# Variants of a minibinder against a DUF3240 domain-containing protein

The starting design was a 63-residue minibinder that set two helices against a mostly helical site on its target, a DUF3240 domain-containing protein from Gammaproteobacteria. All structures and outcomes here are predictions, with no binding measurements behind them.

Target: MKILLVLNIPPALEDDMVDYLLEMEEVRGFTSFAAQGHGGGEQLTVTEQVSGRRKRVQFEIIIDEDIADRVIAGLSTRVGKDIAYWQLPVSGIGHT

Starting design: SAEGLTEEEKAEARRELLEIFMNGQAGLRELLDKETSPARRQLIEDRIAGSVERYERRLAEIN

In silico complex, binder last:
């Protein structure tokens, strides 16, 4: 089952993420882009209020669901902390 | 930065940093061992060197 795995990470971890994904043979390719993170739920610490927006890098990877589970399982020991992730089913995929 | 961290918090940060670094090095070196193209081997070596530089910079920020 193909899914879209989304990883939203601190920019400082971008190269570590690239290296990690390069090691996974089942990952054929991925896209990344700069993003702005807004909000942080209901926590209103002084630091969060002062810092405002959070710069992020978002990675998007189309892979099998079992491979996505392995990617997620290795994030904390291979890449780092403060990584948000989610996945969506992919109903179709192709290229020309 | 490490400003405001206790010595124990710094020690934990160094351990976590080293774990990620060592795991990344092991993975990149395994990839290098499998690669035979000279150009691709150079690209992997560049990433290995970059990983060392990131580790050193992050460690200095803790100390």
């Amino acid at each position: 089952m193909k899914i879209l795995l989304v990883l939203n990470i601190p920019p400082a971890l971008e190269d570590d993420m690239v290296d990690y994904l390069l090691e996974m043979e089942e990952v054929r390719g991925f896209t990344s882009f700069a993003a702005q993170g807004h909000g942080g739920g209901e926590q209103l610490t002084v630091t969060e209020q002062v810092s405002g927006r959070r710069k992020r890098v978002q990675f998007e990877i189309i892979i099998d669901e079992d491979i996505a589970d392995r990617v997620i399982a290795g994030l904390s020991t291979r890449v780092g902390k403060d990584i948000a992730y989610w996945q969506l089913p992919v109903s179709g995929i192709g290229h020309t | 930065s490490a400003e405001g961290l206790t010595e124990e918090e710094k020690a934990e940060a160094r351990r976590e940093l080293l774990e990620i670094f060592m795991n990344g090095q092991a993975g990149l070196r395994e990839l290098l061992d499998k690669e035979t193209s000279p150009a691709r081997r150079q690209l992997i070596e560049d990433r290995i060197a970059g990983s060392v530089e990131r580790y050193e910079r992050r460690l200095a920020e803790i100390n």

On the binder's first helix, Glu19, Ile20 and Asn23 lay against target residues Thr77 to Val79, Leu28 rested on target Asp19, and Lys34 paired with target Glu25. From the second helix, Arg47, Arg54 and Arg58 faced an acidic patch formed by target Asp15, Asp16 and Asp19. Each variant carried one mutation in the binder and was compared with its parent, the best design up to that point.

## Glutamine in place of Arg54

Binder Arg54 lay against target Asp15 and formed salt bridges with Asp16 and Asp19. The glutamine variant ranked far worse than the parent and could not be placed reliably on the target. Glutamine can donate hydrogen bonds, but it is shorter and neutral, so losing the salt bridges was the likely cost.

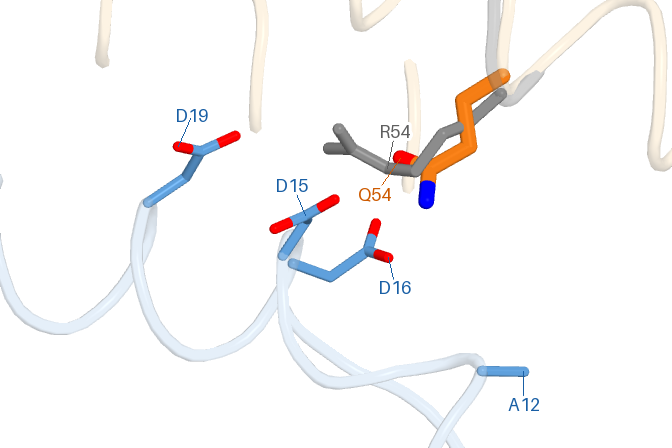
Glutamine (orange) in place of Arg54 (gray), overlaid on the parent's pose, with target Ala12, Asp15, Asp16 and Asp19 (blue). Throughout, dashed lines are the polar contacts of just the one model drawn; the discussion ignores those that don't recur across predictions.

## Glutamate in place of Arg47

Binder Arg47 bridged target Asp15 and Asp19 and touched Val18. Glutamate was predicted to destabilize the complex severely. No dependable binding geometry emerged, probably because a negative charge now faced the aspartates that had attracted arginine.

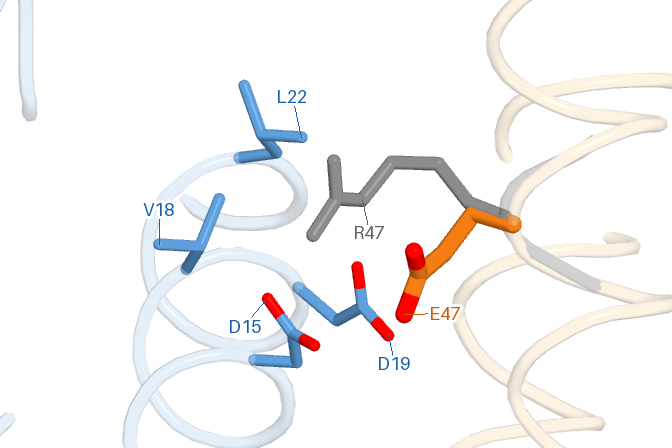
Glutamate in place of Arg47, on the parent's pose, with target Asp15, Val18, Asp19 and Leu22.

## Asparagine in place of Leu28

Leu28, on the binder's first helix, rested against target Asp19. Asparagine was predicted to be highly damaging, and its contacts remained uncertain. A small polar amide may be a poor substitute for leucine's nonpolar surface beside the salt bridges to that aspartate.

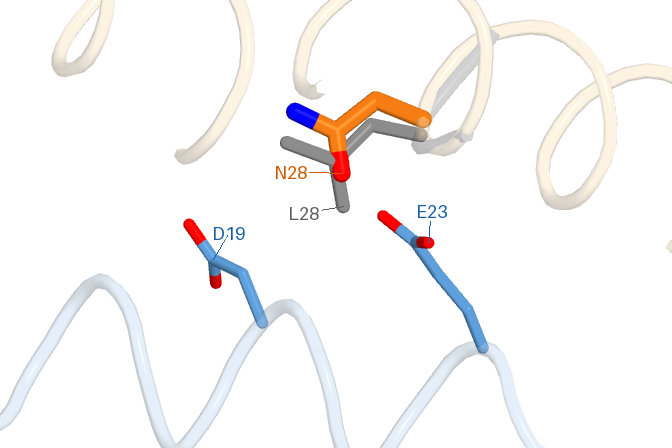
Asparagine in place of Leu28, overlaid near target Asp19 and Glu23.

## Leucine in place of Gly24

Binder Gly24 only grazed target Glu23 and Arg78. With leucine there, the design ranked far worse and had no well-defined placement. Having no side chain, glycine may let the first helix approach more closely than leucine allows.

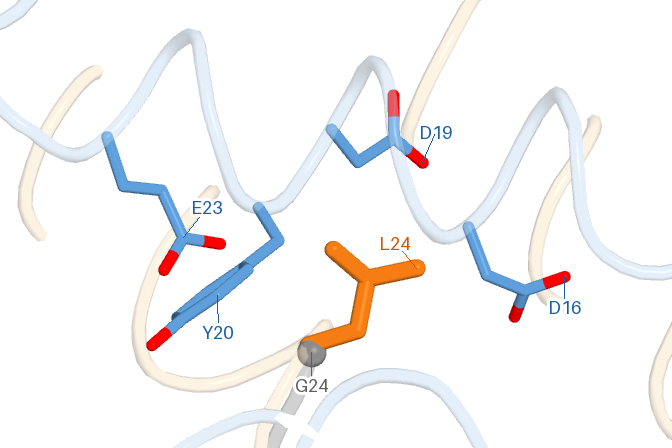
Leucine in place of Gly24, overlaid near target Asp16, Asp19, Tyr20 and Glu23.

## Leucine in place of Arg58

Binder Arg58 hydrogen-bonded to the backbone of target Ala12 and formed a salt bridge with Asp16. Leucine was predicted to destabilize the complex greatly, leaving its arrangement unclear. A hydrocarbon side chain can make neither interaction, which probably explains the loss.

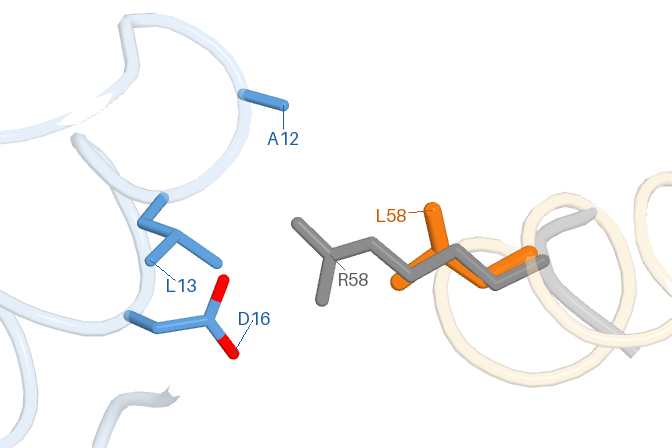
Leucine in place of Arg58, on the parent's pose, with target Ala12, Leu13 and Asp16.

## Tryptophan in place of Leu31

On the binder's first helix, Leu31 made only glancing contact with target Leu22. The tryptophan variant ranked far below the parent and yielded no trustworthy model of the complex. A light contact need not mean spare room, and the rigid indole may have been too large.

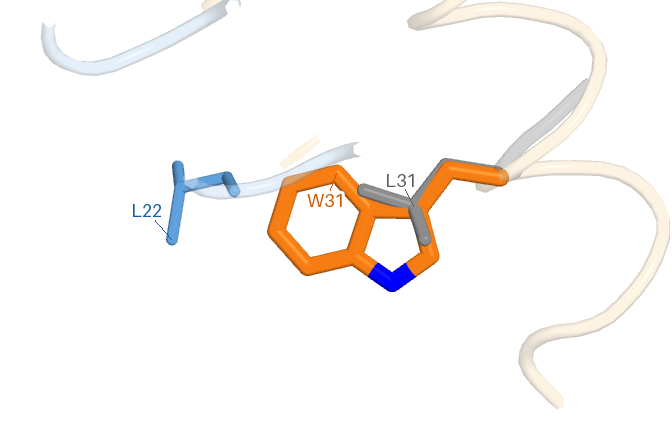
Tryptophan in place of Leu31, overlaid beside target Leu22.

## Lysine in place of Arg54

Binder Arg54 spanned target Asp15, Asp16 and Asp19. Lysine was predicted to be very damaging, with no reliable placement despite the retained charge. Its single amine probably cannot engage several carboxylates as arginine's broad, flat guanidinium group can.

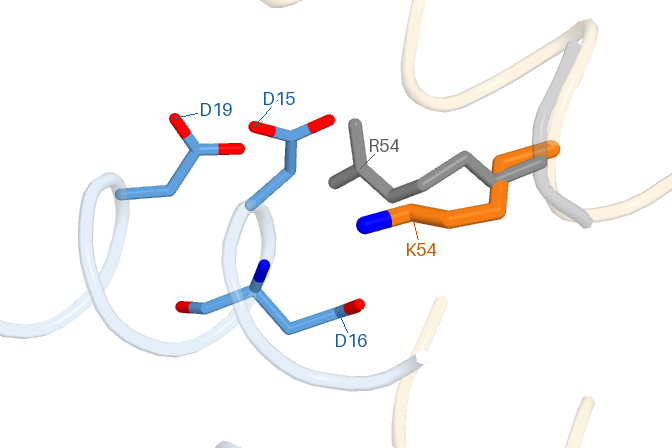
Lysine in place of Arg54, overlaid near target Asp15, Asp16 and Asp19.

## Methionine in place of Lys34

Binder Lys34 formed a salt bridge with Glu25, in a target loop. Methionine ranked far worse, and the binder's position became uncertain. Methionine is similarly long and flexible but uncharged, suggesting that the charge was what mattered.

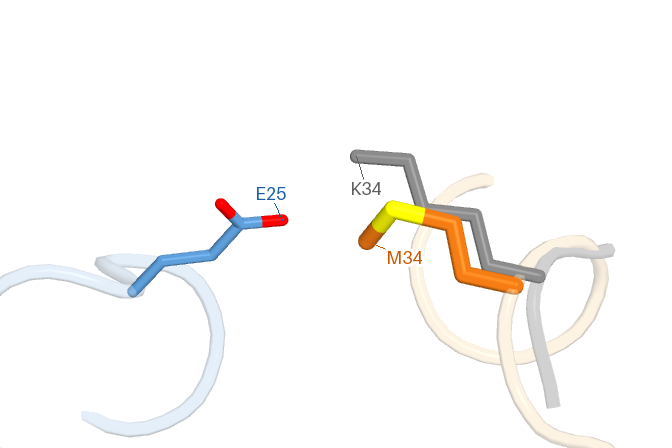
Methionine in place of Lys34, overlaid beside target Glu25.

## Leucine in place of Arg54

Besides pairing with target Asp16 and Asp19, binder Arg54 leaned on target Asp15. Leucine was predicted to be strongly destabilizing and gave no dependable contacts. It suits a helix, but would presumably cover the aspartates without compensating their charge.

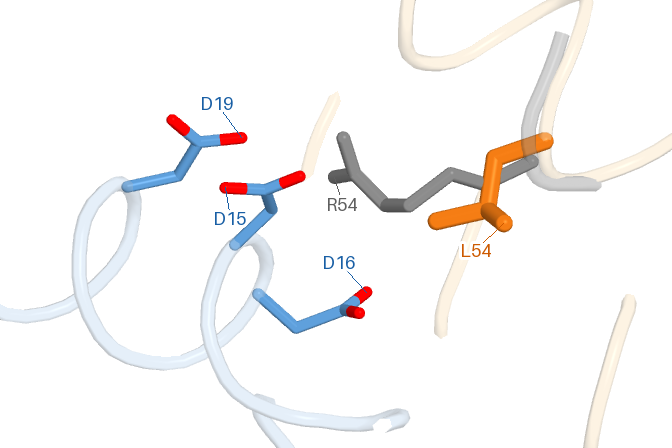
Leucine in place of Arg54, on the parent's pose, with target Asp15, Asp16 and Asp19.

## Glutamate in place of Met22

Met22, on the binder's first helix, had no consistent contact with the target. Glutamate was predicted to be advantageous, and this variant replaced the starting design as the parent. Glu22 had no lasting target partner either, so the contacts do not explain the gain.

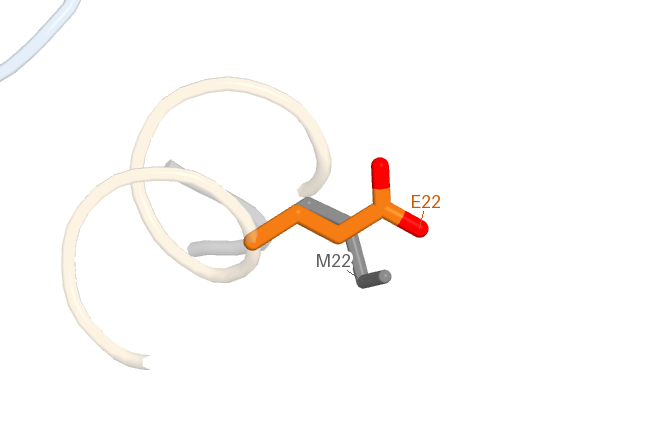
Glutamate in place of Met22, with no target residue near enough to draw.

## Aspartate in place of Ile20

In the new parent, binder Ile20 nestled against target Thr77, Arg78 and Val79. Aspartate ranked far worse and left the binding mode unresolved. It probably gave up nonpolar packing while adding a charge that is costly to remove from water.

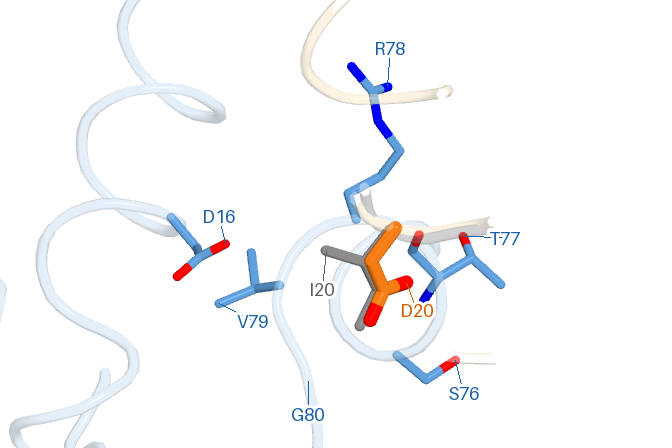
Aspartate in place of Ile20, overlaid near target Asp16 and Ser76 through Gly80.

## Proline in place of Arg54

Binder Arg54 now formed salt bridges with target Asp15 as well as Asp16 and Asp19. Proline was predicted to be severely damaging, and no clear arrangement was found. Loss of the guanidinium could suffice as an explanation, though proline, lacking a backbone amide hydrogen, may also have disturbed the helix.

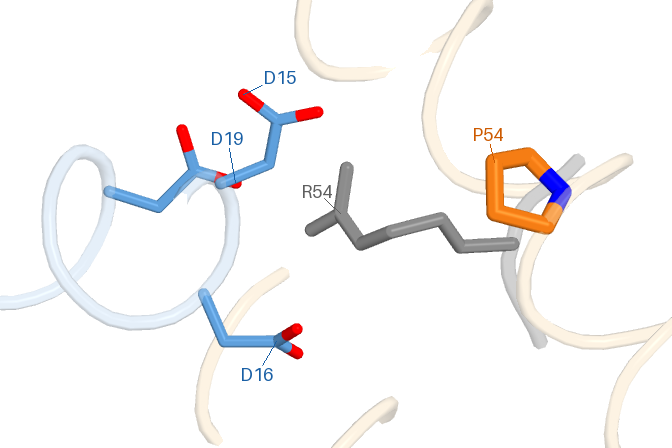
Proline in place of Arg54, overlaid near target Asp15, Asp16 and Asp19.

## Glycine in place of Asn23

Binder Asn23 hydrogen-bonded to the backbone of target Thr77, lay against target Arg78, and bonded to that arginine through its own backbone. Glycine was predicted to stabilize the complex and was carried forward with Glu22. Only the backbone hydrogen bond to Arg78 remained. Removing the side chain may have eased the fit, although the contacts alone do not account for the improvement.

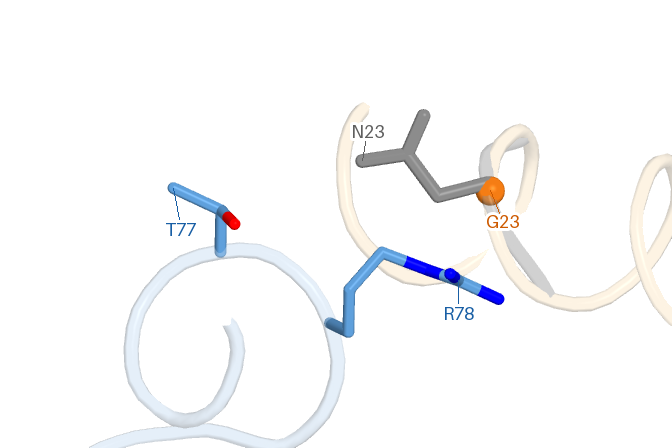
Glycine in place of Asn23, with target Thr77 and Arg78.

## Serine in place of Arg54

In this parent, binder Arg54 still paired with target Asp15, Asp16 and Asp19. The serine variant ranked far worse and could not be positioned with any certainty. A short, neutral hydroxyl side chain presumably lacked both the reach and the charge to span the patch.

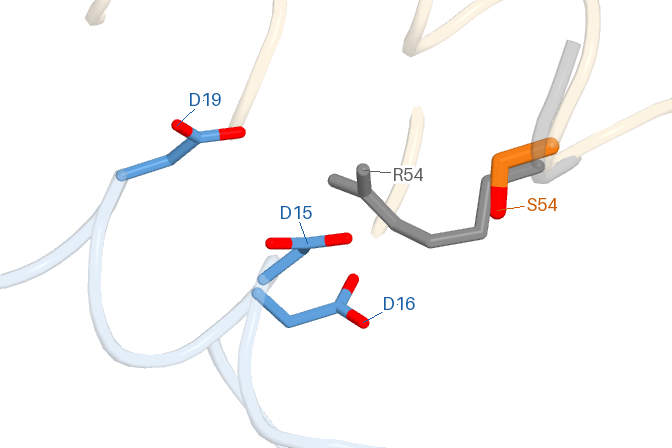
Serine in place of Arg54, on the parent's pose, with target Asp15, Asp16 and Asp19.

## Glutamate in place of Arg58

Binder Arg58 held the backbone of target Ala12 and the carboxylate of Asp16. Glutamate was predicted to destabilize the complex sharply, leaving no reliable picture of its contacts. Like leucine, it lacks arginine's hydrogen-bond donors and positive charge, the likely shared problem, and it may also have repelled Asp16.

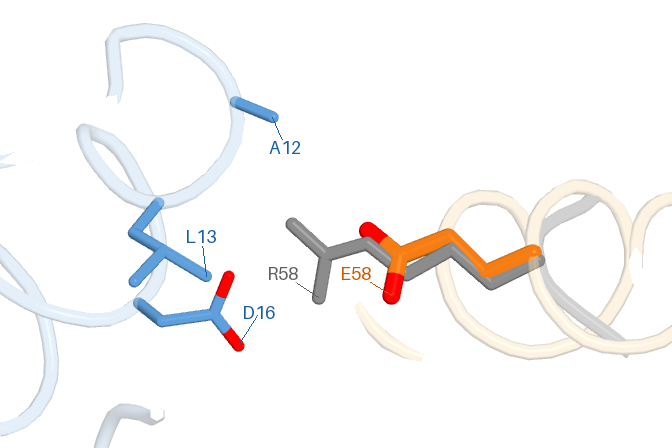
Glutamate in place of Arg58, overlaid near target Ala12, Leu13 and Asp16.

## Lysine in place of Arg47

Binder Arg47 sat against target Val18 while pairing with Asp15 and Asp19. Lysine ranked far below the parent, with the interface poorly defined. Together with the glutamate result, this suggests that the position needs arginine's reach and hydrogen-bond geometry as well as its charge.

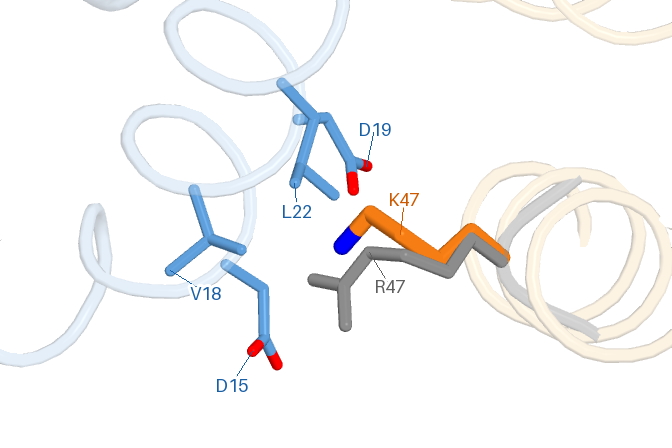
Lysine in place of Arg47, overlaid near target Asp15, Val18, Asp19 and Leu22.

## Glutamine in place of Ser51

Ser51, between Arg47 and Arg54 on the binder's second helix, scarcely reached target Asp19. Glutamine was predicted to be advantageous and was kept. Gln51 pressed against Asp19 and hydrogen-bonded to it, so the longer side chain probably closed a gap that serine had left.

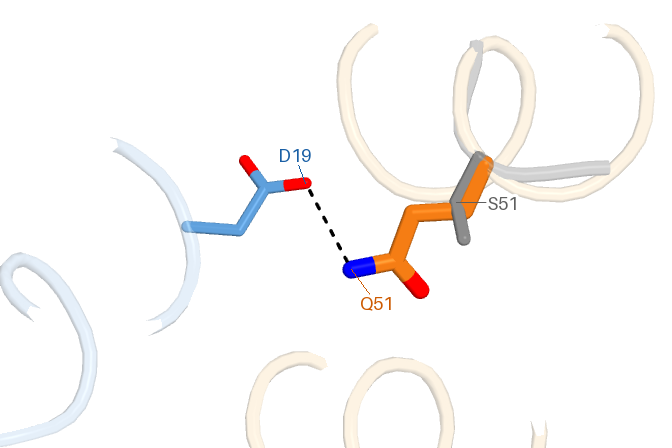
Glutamine in place of Ser51, with target Asp19.

## The design with Glu22, Gly23 and Gln51

The best design overall carried glutamate in place of Met22, glycine in place of Asn23 and glutamine in place of Ser51.

Final design: SAEGLTEEEKAEARRELLEIFEGGQAGLRELLDKETSPARRQLIEDRIAGQVERYERRLAEIN

It ranked far better than the start, and its interface was predicted with confidence. In that model, binder Glu16 also formed a salt bridge with target Lys81, and binder Leu31 rested on target Leu22.

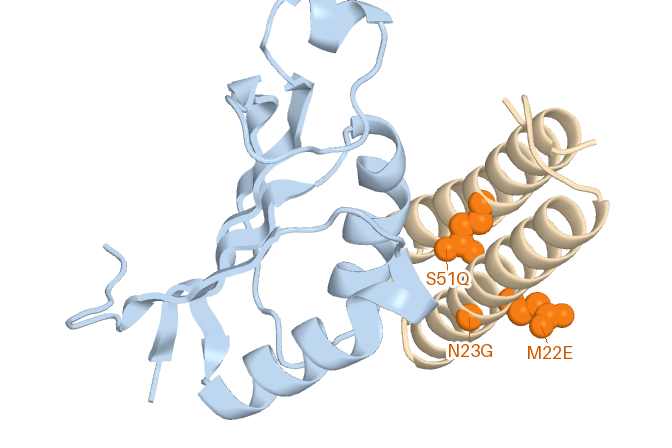
The whole final complex, with the target pale blue, the binder pale orange and the side chains that differ from the start as orange spheres.

## What this target wants from a binder

The predictions favored arginines at binder positions 47, 54 and 58, facing target Asp15, Asp16 and Asp19, with glutamine at binder position 51 adding a hydrogen bond to Asp19. On the binder's first helix, they favored nonpolar Ile20 against target Arg78 and Val79, leucines at 28 and 31, and a positive Lys34 opposite target Glu25. Glycine was preferred at binder positions 23 and 24, and glutamate at 22 for reasons the contacts left open.

The predictions argued against neutralizing or reversing the binder's positive charges at the interface, and even against lysine at 47 or 54. They also disfavored aspartate at 20, asparagine at 28, and the added bulk of leucine at 24 or tryptophan at 31.